# Reading a minibinder's interface with a toxin

The target is a toxin, or possibly one domain of it: MSDEPQWRWEYDPDAAHVIGGLPDHVTAEVERLAGELVALAEASVDITDIGEGPKRGASGGVRRLPLLTEGWFYALPLPRLRLVAIVRVIPPFAHL

The starting design is an 89-residue minibinder: SNLSLEELRERFRRVAEYFPIGFGKFLMVVVELVEALEEGDREEAREILREQSPDGIEMTLRFLLEERGFDDRELKESLIEKLREFEAQ

Folding the sequences together gives this model.
């Protein structure tokens, strides 16, 4: 049934570097959204072109997605590995 | 200067050693792409590029340059030139 690896997400290089020092509600939202990306990928949605990339229509690479009001997080989908790496979080200014 | 495919493969594999998880894994996908180009396996190269377009690869390498301390613009530019040549065929 599940010989294929399940999609997963992880912080790159680790949580301390990506979300260290951020308020709990910001990090909770990042993790909720990362889980939604994984769920979409498990449902066979192509997440390599979600959010903002280098230009319209260009798939792959680091994607920028909205986080709360006026924040962002950056995700790197790697479909060959069934992995979403969360590589940067920019918290909204009002939540600092 | 223009690096050969063999040089690109070897240099990108070494860079991957500096980045543990997602970026190291991304760089190994780049190595696989260069290997496909070396072998003339156009179908495999196109399959990889469908998921990781040359623009996406360039943006990701730029992210490494700007955010993570990788600073080899020549390596990046040499790879992108090879990918554009492949797409033009």
């Amino acid at each position: 049934m599940s010989d294929e690896p399940q999609w997963r997400w992880e912080y790159d290089p680790d949580a301390a570097h990506v979300i260290g020092g951020l308020p709990d509600h910001v990090t909770a939202e990042v993790e909720r959204l990362a889980g939604e990306l994984v769920a979409l990928a498990e449902a066979s949605v192509d997440i390599t072109d979600i959010g903002e990339g280098p230009k319209r229509g260009a798939s792959g690479g680091v994607r920028r997605l909205p986080l709360l009001t006026e924040g962002w997080f950056y995700a790197l989908p790697l479909p060959r590995l069934r992995l979403v790496a969360i590589v940067r979080v920019i918290p909204p200014f009002a939540h600092l | 200067s223009n690096l050969s495919l063999e040089e690109l493969r070897e240099r990108f594999r070494r860079v991957a050693e500096y980045f543990p998880i997602g970026f190291g894994k991304f760089l190994m996908v780049v190595v696989e792409l260069v290997e496909a180009l070396e072998e003339g396996d156009r179908e495999e190269a196109r399959e990889i590029l469908r998921e990781q377009s040359p623009d996406g690869i360039e943006m990701t390498l730029r992210f490494l340059l700007e955010e993570r301390g990788f600073d080899d613009r020549e390596l990046k530019e040499s790879l992108i030139e090879k990918l554009r040549e492949f797409e033009a065929q």

The target's strands present hydrophobic Leu76, Leu78 and Val87, along with charged Glu10 and Arg88. Its loops contribute Asp12, Arg80 and a glycine-rich stretch from Gly53 to Val62. The binder meets this site mainly through helices 2, 3 and 4.

All structures and binding outcomes here are computed predictions, not measurements. Each round makes one or two swaps in the parent sequence, meaning the best binder so far, and is judged against it.

## Round 1: p.Phe23Trp/p.Glu51Asn

Q: Binder Phe23 in helix 2 rests on target Leu76 and Val87, and binder Glu51 in helix 3 on target Pro79. Would I regret ordering p.Phe23Trp/p.Glu51Asn?

A: Probably; predicted binding gets far worse. No reliable binding arrangement emerges. Tryptophan may be too large for this hydrophobic patch, but either swap could be responsible.

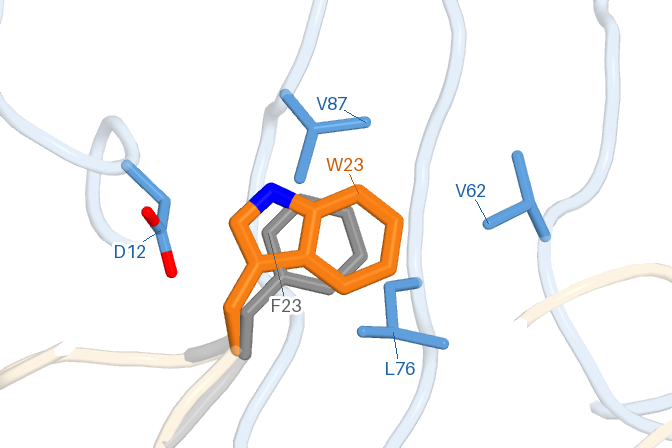
The p.Phe23Trp swap, with the old side chain gray, the new one orange, and target Asp12, Val62, Leu76 and Val87 blue. Throughout, dashed lines are the polar contacts of just the one model drawn; only those that persist from model to model count as bonds in the text.

## Round 2: p.Phe63Tyr

Q: Binder Phe63 in helix 4 lies against target Val62, Val87 and Arg88. Is binding lower or higher after p.Phe63Tyr?

A: Far lower, by prediction, and the binder's placement becomes uncertain. Tyrosine adds only a hydroxyl, which may lack room or a hydrogen-bond partner beside the target's valines.

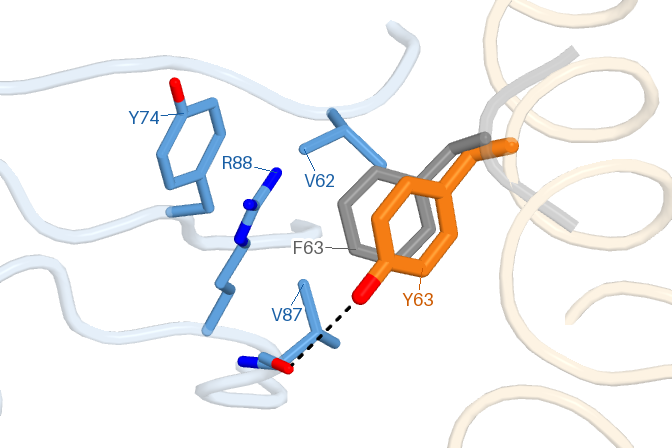
The p.Phe63Tyr swap beside target Val62, Tyr74, Val87 and Arg88.

## Round 3: p.Tyr18Glu/p.Lys82Arg

Q: Binder Tyr18 in helix 1 and Lys82 in helix 5 make no steady target contact. Suppose p.Tyr18Glu/p.Lys82Arg is introduced. What happens to binding?

A: It is predicted to improve, and both swaps enter the parent sequence. Neither new residue engages the target, and binder Lys25 loses its packing with target Leu83, so the contacts do not explain the gain.

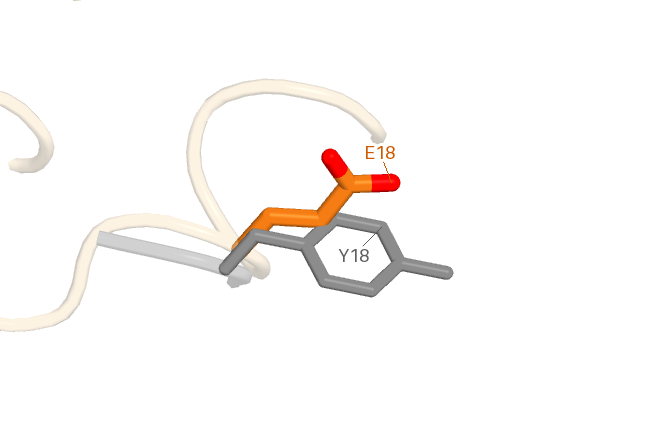
The p.Tyr18Glu swap, with no target residue near enough to draw.

## Round 4: p.Phe12Leu

Q: Binder Phe12 in helix 1 has no lasting contact with the target. Say whether p.Phe12Leu raises binding.

A: It does in the prediction, and the swap is kept. Leucine makes no steady contact either. Target Arg80 gains packing from binder Ile48 and loses it from binder Val29, while binder Phe23 loses its backbone hydrogen bond to target Asp12. The binder's helices may be settling differently.

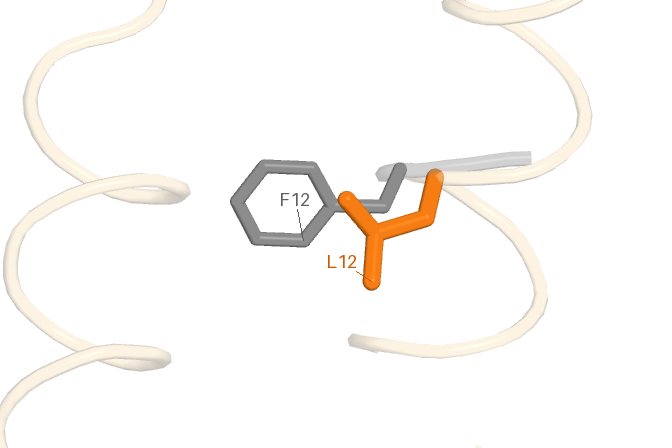
The p.Phe12Leu swap, with no target residue within drawing range.

## Round 5: p.Glu32Asp/p.Phe63Tyr

Q: Binder Glu32 in helix 2 forms a salt bridge with target Arg80, and binder Phe63 touches target Val62, Tyr74, Val87 and Arg88. Statement: p.Glu32Asp/p.Phe63Tyr would impair recognition of the target. True?

A: True, predicted recognition is severely impaired, with no dependable complex. The tyrosine alone causes a large loss in round 2, so this says little about the shorter acid.

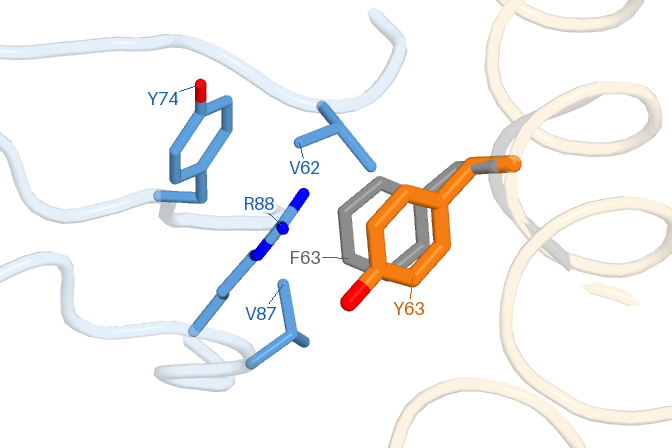
The p.Phe63Tyr swap among target Val62, Tyr74, Val87 and Arg88.

## Round 6: p.Phe26Asp/p.Ser53Ala

Q: Binder Phe26 in helix 2 covers target Leu76 and Leu78, while binder Ser53, in a loop, hydrogen-bonds to the backbone of target Ser59. Hypothetically, would p.Phe26Asp/p.Ser53Ala make binding worse or better?

A: Far worse, as modelled, and the binder cannot be placed with confidence. Both swaps plausibly cost something: aspartate brings charge to a hydrophobic surface, and alanine lacks serine's hydrogen-bonding hydroxyl.

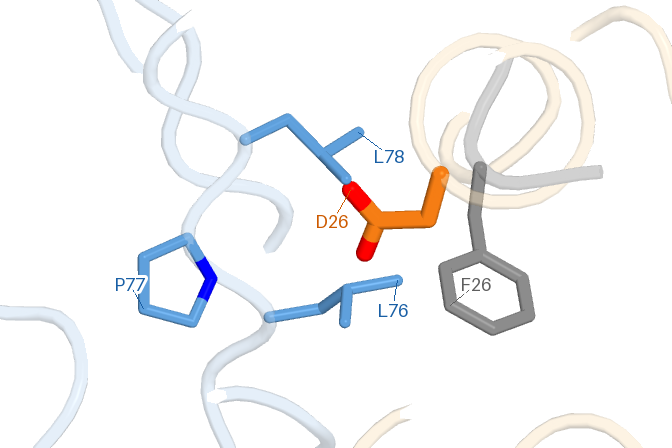
The p.Phe26Asp swap laid onto the earlier design's pose, with target Leu76, Pro77 and Leu78.

## Round 7: p.Gly22Met/p.Lys25Trp

Q: In helix 2, the backbone of binder Gly22 hydrogen-bonds to target Asp12. Binder Lys25 salt-bridges to target Glu10, touches target Leu81 and Leu83, and lies near the target's like-charged Arg8. Is p.Gly22Met/p.Lys25Trp an order I'd regret?

A: Probably; computed binding gets much worse. Methionine keeps the backbone bond and adds packing with target Glu10, Asp12, Leu83 and Ala85, but tryptophan retains only target Leu81. The lost salt bridge, crowding by methionine, or both may outweigh the added contact.

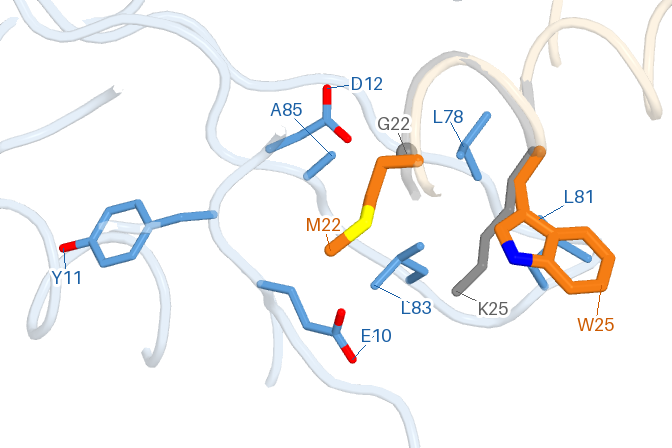
The p.Gly22Met/p.Lys25Trp swaps near target Glu10, Asp12, Leu81, Leu83 and Ala85.

## Round 8: p.Ser53Leu/p.Gly56Thr

Q: Binder Ser53 hydrogen-bonds to target Ser59, and binder Gly56 in helix 4 grazes target Pro54, Ser59, Gly60 and Gly61. Is binding lower or higher after p.Ser53Leu/p.Gly56Thr?

A: Much lower in the prediction, with no trustworthy arrangement to inspect. Both swaps add branched bulk where the target's loop runs close, and may push it away.

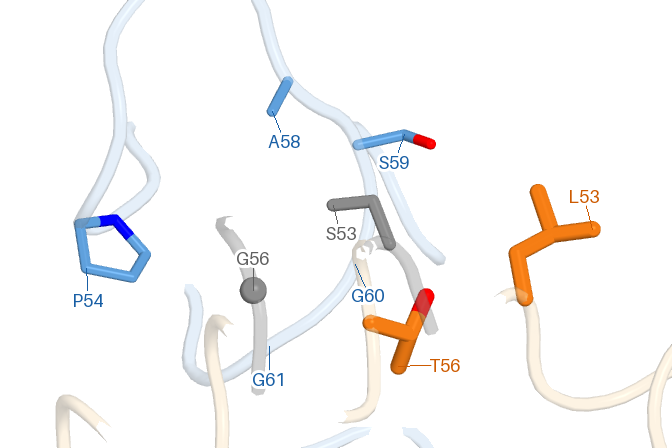
The p.Ser53Leu/p.Gly56Thr swaps beside target Pro54, Ala58, Ser59, Gly60 and Gly61.

## Round 9: p.Gln52Trp/p.Met59Leu

Q: Binder Gln52, in a loop, hydrogen-bonds to the backbone of target Gly61 and Pro77. Binder Met59 in helix 4 leans on target Gly53 and Pro54. Suppose p.Gln52Trp/p.Met59Leu is introduced. What happens to binding?

A: It is expected to weaken greatly, and the complex is left poorly defined. Tryptophan cannot both donate and accept hydrogen bonds as glutamine's amide does, a possible cause, though this round does not separate the swaps.

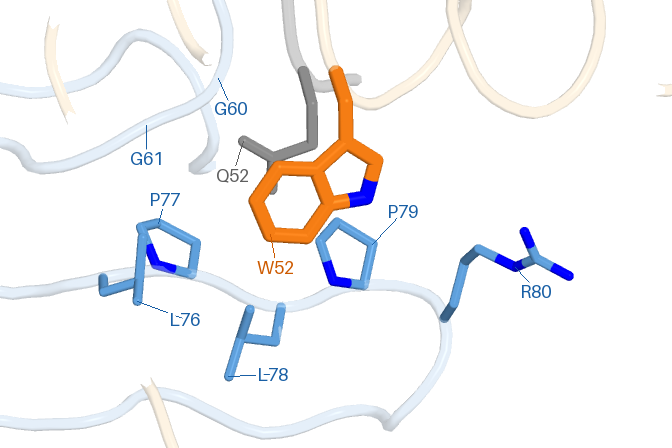
The p.Gln52Trp swap with target Gly60, Gly61 and Leu76 through Arg80.

## Round 10: p.Gly22Ile/p.Phe23Tyr

Q: Binder Gly22 bonds through its backbone to target Asp12, and binder Phe23 contacts target Asp12, Val62, Leu76 and Val87. Say whether p.Gly22Ile/p.Phe23Tyr raises binding.

A: It doesn't; it lowers predicted binding sharply. Isoleucine keeps the bond and touches target Asp12, Leu78, Leu83 and Ala85, while tyrosine holds only target Val87. The added bulk or the hydroxyl may unseat the ring.

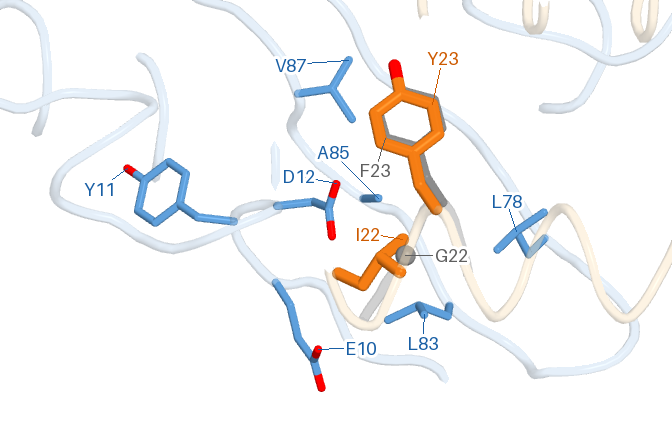
The p.Gly22Ile/p.Phe23Tyr swaps near target Asp12, Leu78, Leu83, Ala85 and Val87.

## Round 11: p.Ile48Phe/p.Arg68Met

Q: Binder Ile48 in helix 3 touches target Arg80. Binder Arg68 in helix 4 salt-bridges to target Asp12 and hydrogen-bonds to the backbone of target Asp12 and Val87. Statement: p.Ile48Phe/p.Arg68Met would impair recognition. True?

A: True, modelled recognition is impaired. Phenylalanine still meets target Arg80, but methionine has no steady partner. Losing the binder arginine's polar network is a likely cause, although neither swap is isolated.

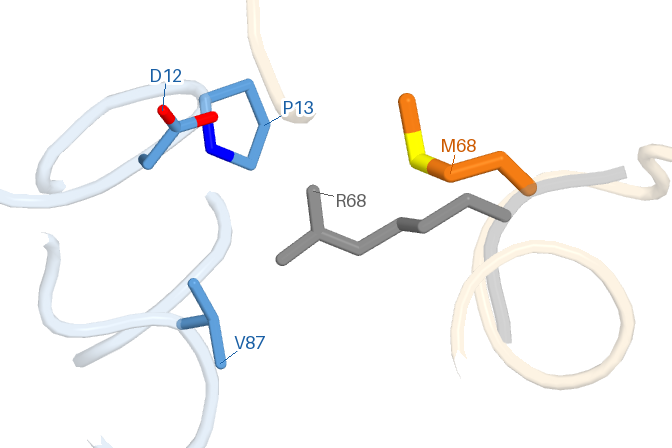
The p.Arg68Met swap beside target Asp12, Pro13 and Val87.

## Round 12: p.Met59Asn/p.Leu65Met

Q: In helix 4, binder Met59 touches target Gly53 and Pro54, while binder Leu65 has no steady target contact. Hypothetically, would p.Met59Asn/p.Leu65Met make binding worse or better?

A: Better, by prediction, and both swaps carry forward. Asparagine touches only target Pro54, and the new methionine gains no target partner. A short polar residue may suit the loop's edge, or methionine may help the binder's own packing; the credit cannot be assigned.

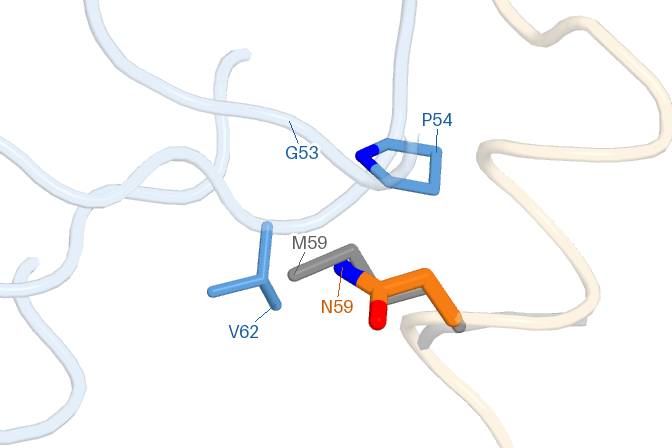
The p.Met59Asn swap with target Gly53, Pro54 and Val62.

## Round 13: p.Ile21Gly

Q: Binder Ile21, in the loop before helix 2, only brushes target Glu10 and Asp12. Would I regret ordering p.Ile21Gly?

A: No, it improves predicted binding and joins the parent sequence. Glycine brushes the same residues, so contacts offer no explanation. Perhaps its flexibility eases the turn into the helix.

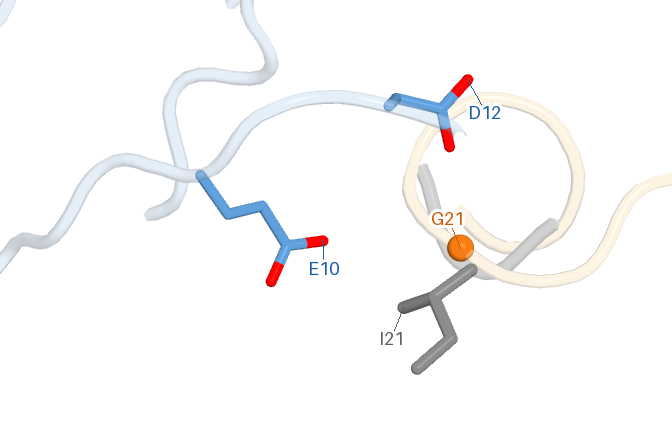
The p.Ile21Gly swap near target Glu10 and Asp12.

## Round 14: p.Phe26Leu/p.Glu67Arg

Q: Binder Phe26 sits on target Leu76 and Leu78, and binder Glu67 in helix 4 packs and salt-bridges with target Arg88. Is binding lower or higher after p.Phe26Leu/p.Glu67Arg?

A: Lower, as computed. Leucine keeps both partners, but arginine sets a positive charge against target Arg88, and binder Thr60 loses its hold on target Val62. Repulsion is a plausible cause, though the smaller leucine may contribute.

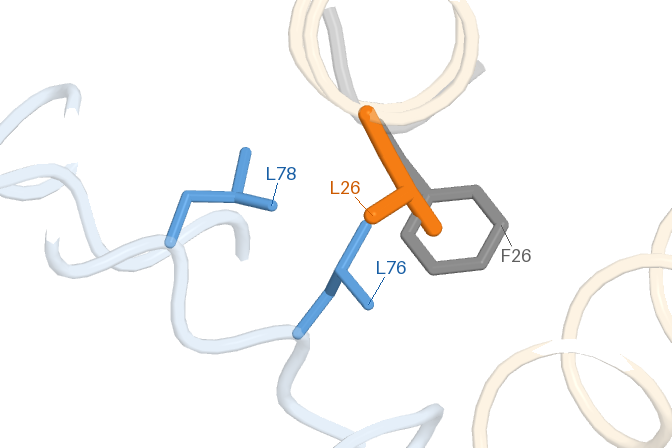
The p.Phe26Leu swap beside target Leu76 and Leu78.

## Round 15: p.Gln52Trp

Q: Binder Gln52 links the backbone of target Gly61 and Pro77 through hydrogen bonds. Suppose p.Gln52Trp is introduced alone. What happens to binding?

A: It is predicted to weaken greatly. Tryptophan exchanges those bonds for packing with target Leu78, which binder Phe26 no longer touches. Hydrophobic contact seems a poor substitute for the amide, and this swap could suffice to explain round 9.

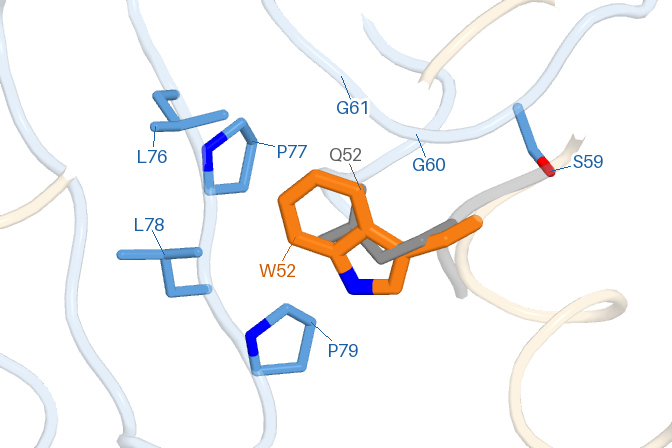
The p.Gln52Trp swap with target Ser59 through Gly61 and Leu76 through Pro79.

## Round 16: p.Ile48Phe/p.Glu51Asp

Q: Binder Ile48 rests on target Arg80. Binder Glu51 touches target Pro79 and shares a backbone hydrogen bond with target Gly60. Say whether p.Ile48Phe/p.Glu51Asp raises binding.

A: It doesn't; it lowers modelled binding. Both packing contacts survive, but the bond to target Gly60 disappears. Aspartate, less suited to helices, may shift the backbone. Phenylalanine also features in the round 11 loss, so it remains a suspect.

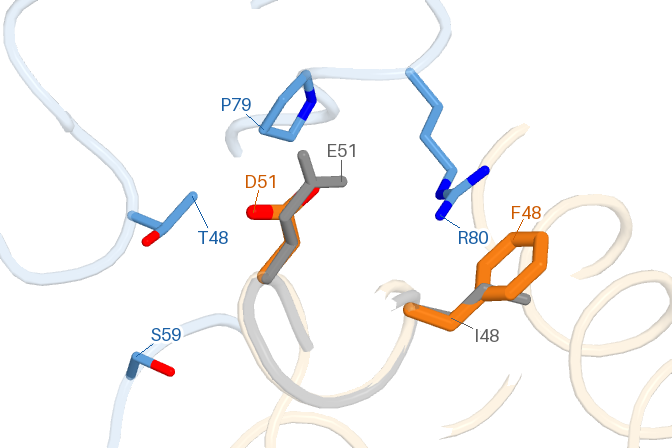
The p.Ile48Phe/p.Glu51Asp swaps near target Thr48, Ser59, Pro79 and Arg80.

## Round 17: p.Val29Tyr

Q: Binder Val29 in helix 2 lies against target Arg80. Statement: p.Val29Tyr would impair recognition. True?

A: True, recognition is predicted to suffer. Tyrosine touches the same arginine, so the contacts leave the loss unexplained. A compact side chain may simply fit better.

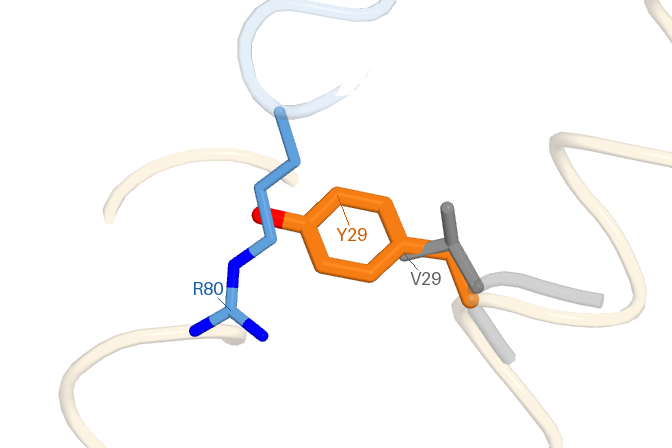
The p.Val29Tyr swap beside target Arg80.

## Round 18: p.Gly56Tyr

Q: Binder Gly56 skims target Pro54, Ser59, Gly60 and Gly61. Hypothetically, would p.Gly56Tyr make binding worse or better?

A: Far worse, in the prediction. Tyrosine contacts target Gly60, Gly61, Leu76 and Pro77, and hydrogen-bonds to that proline's backbone. However, binder Arg50 and Glu51 lose their backbone bonds to target Ser59 and Gly60, and binder Phe26 leaves target Leu76. The ring seems to act as a wedge.

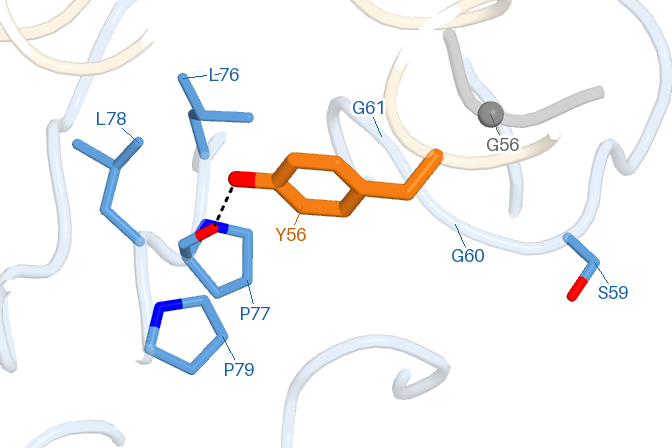
The p.Gly56Tyr swap among target Ser59 through Gly61 and Leu76 through Pro79.

## Round 19: p.Gly56Thr

Q: Binder Gly56 makes only glancing contact with target Pro54 and Ser59 through Gly61. Is p.Gly56Thr something I'd regret ordering?

A: Probably; predicted binding gets far worse. Threonine presses on target Gly60 and Gly61, while binder Arg50 loses its bond to target Ser59. Binder Phe23 and Phe26 also lose target Val62 and Leu76, respectively. Even a modest side chain appears too large here, consistent with round 8.

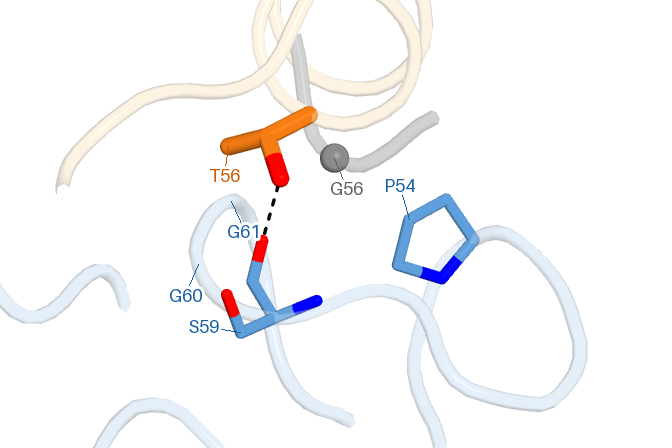
The p.Gly56Thr swap beside target Pro54, Ser59, Gly60 and Gly61.

## The resulting design

The best design comes from round 13 and is predicted to bind far better than the start. It carries p.Phe12Leu/p.Tyr18Glu/p.Ile21Gly/p.Met59Asn/p.Leu65Met/p.Lys82Arg.

Its sequence is: SNLSLEELRERLRRVAEEFPGGFGKFLMVVVELVEALEEGDREEAREILREQSPDGIENTLRFLMEERGFDDRELKESLIERLREFEAQ

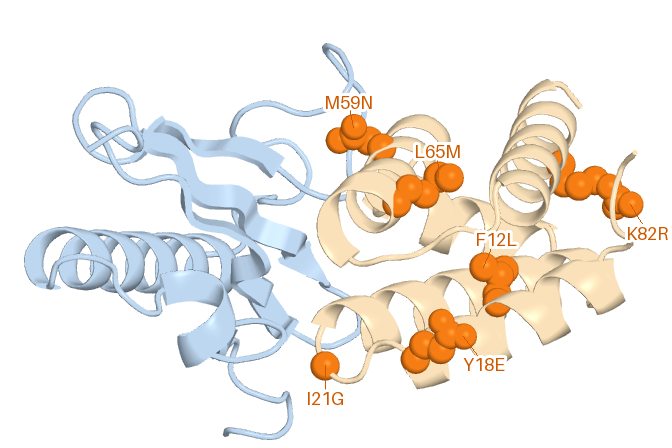
The whole final complex, with the target pale blue, the binder pale orange and the side chains that differ from the start as orange spheres.

## What this target wants from a binder

The predictions favor a hydrophobic center of binder Phe23, Phe26 and Phe63 over target Val62, Leu76, Leu78 and Val87. The evidence is clearest for binder Phe63, where one added hydroxyl is strongly disfavored; the other rings change only in paired swaps.

Beside the target's glycine-rich loop, they favor a close fit: glycine at binder position 56 and a hydrogen-bonding glutamine at 52, with less direct support for serine at 53.

Around this center, the favored design keeps complementary charges: binder Lys25 with target Glu10, binder Arg68 with target Asp12, binder Glu67 with target Arg88, and binder Glu32 and Glu44 with target Arg80. No round isolates any of these pairs.

The predicted gains all come from swaps at the edge of the interface or away from it. The predictions favor exploring there, while avoiding bulk at binder positions 29, 52 and 56, and possibly 22 and 48. Above all, they disfavor new contacts that come at the expense of existing hydrogen bonds and aromatic packing.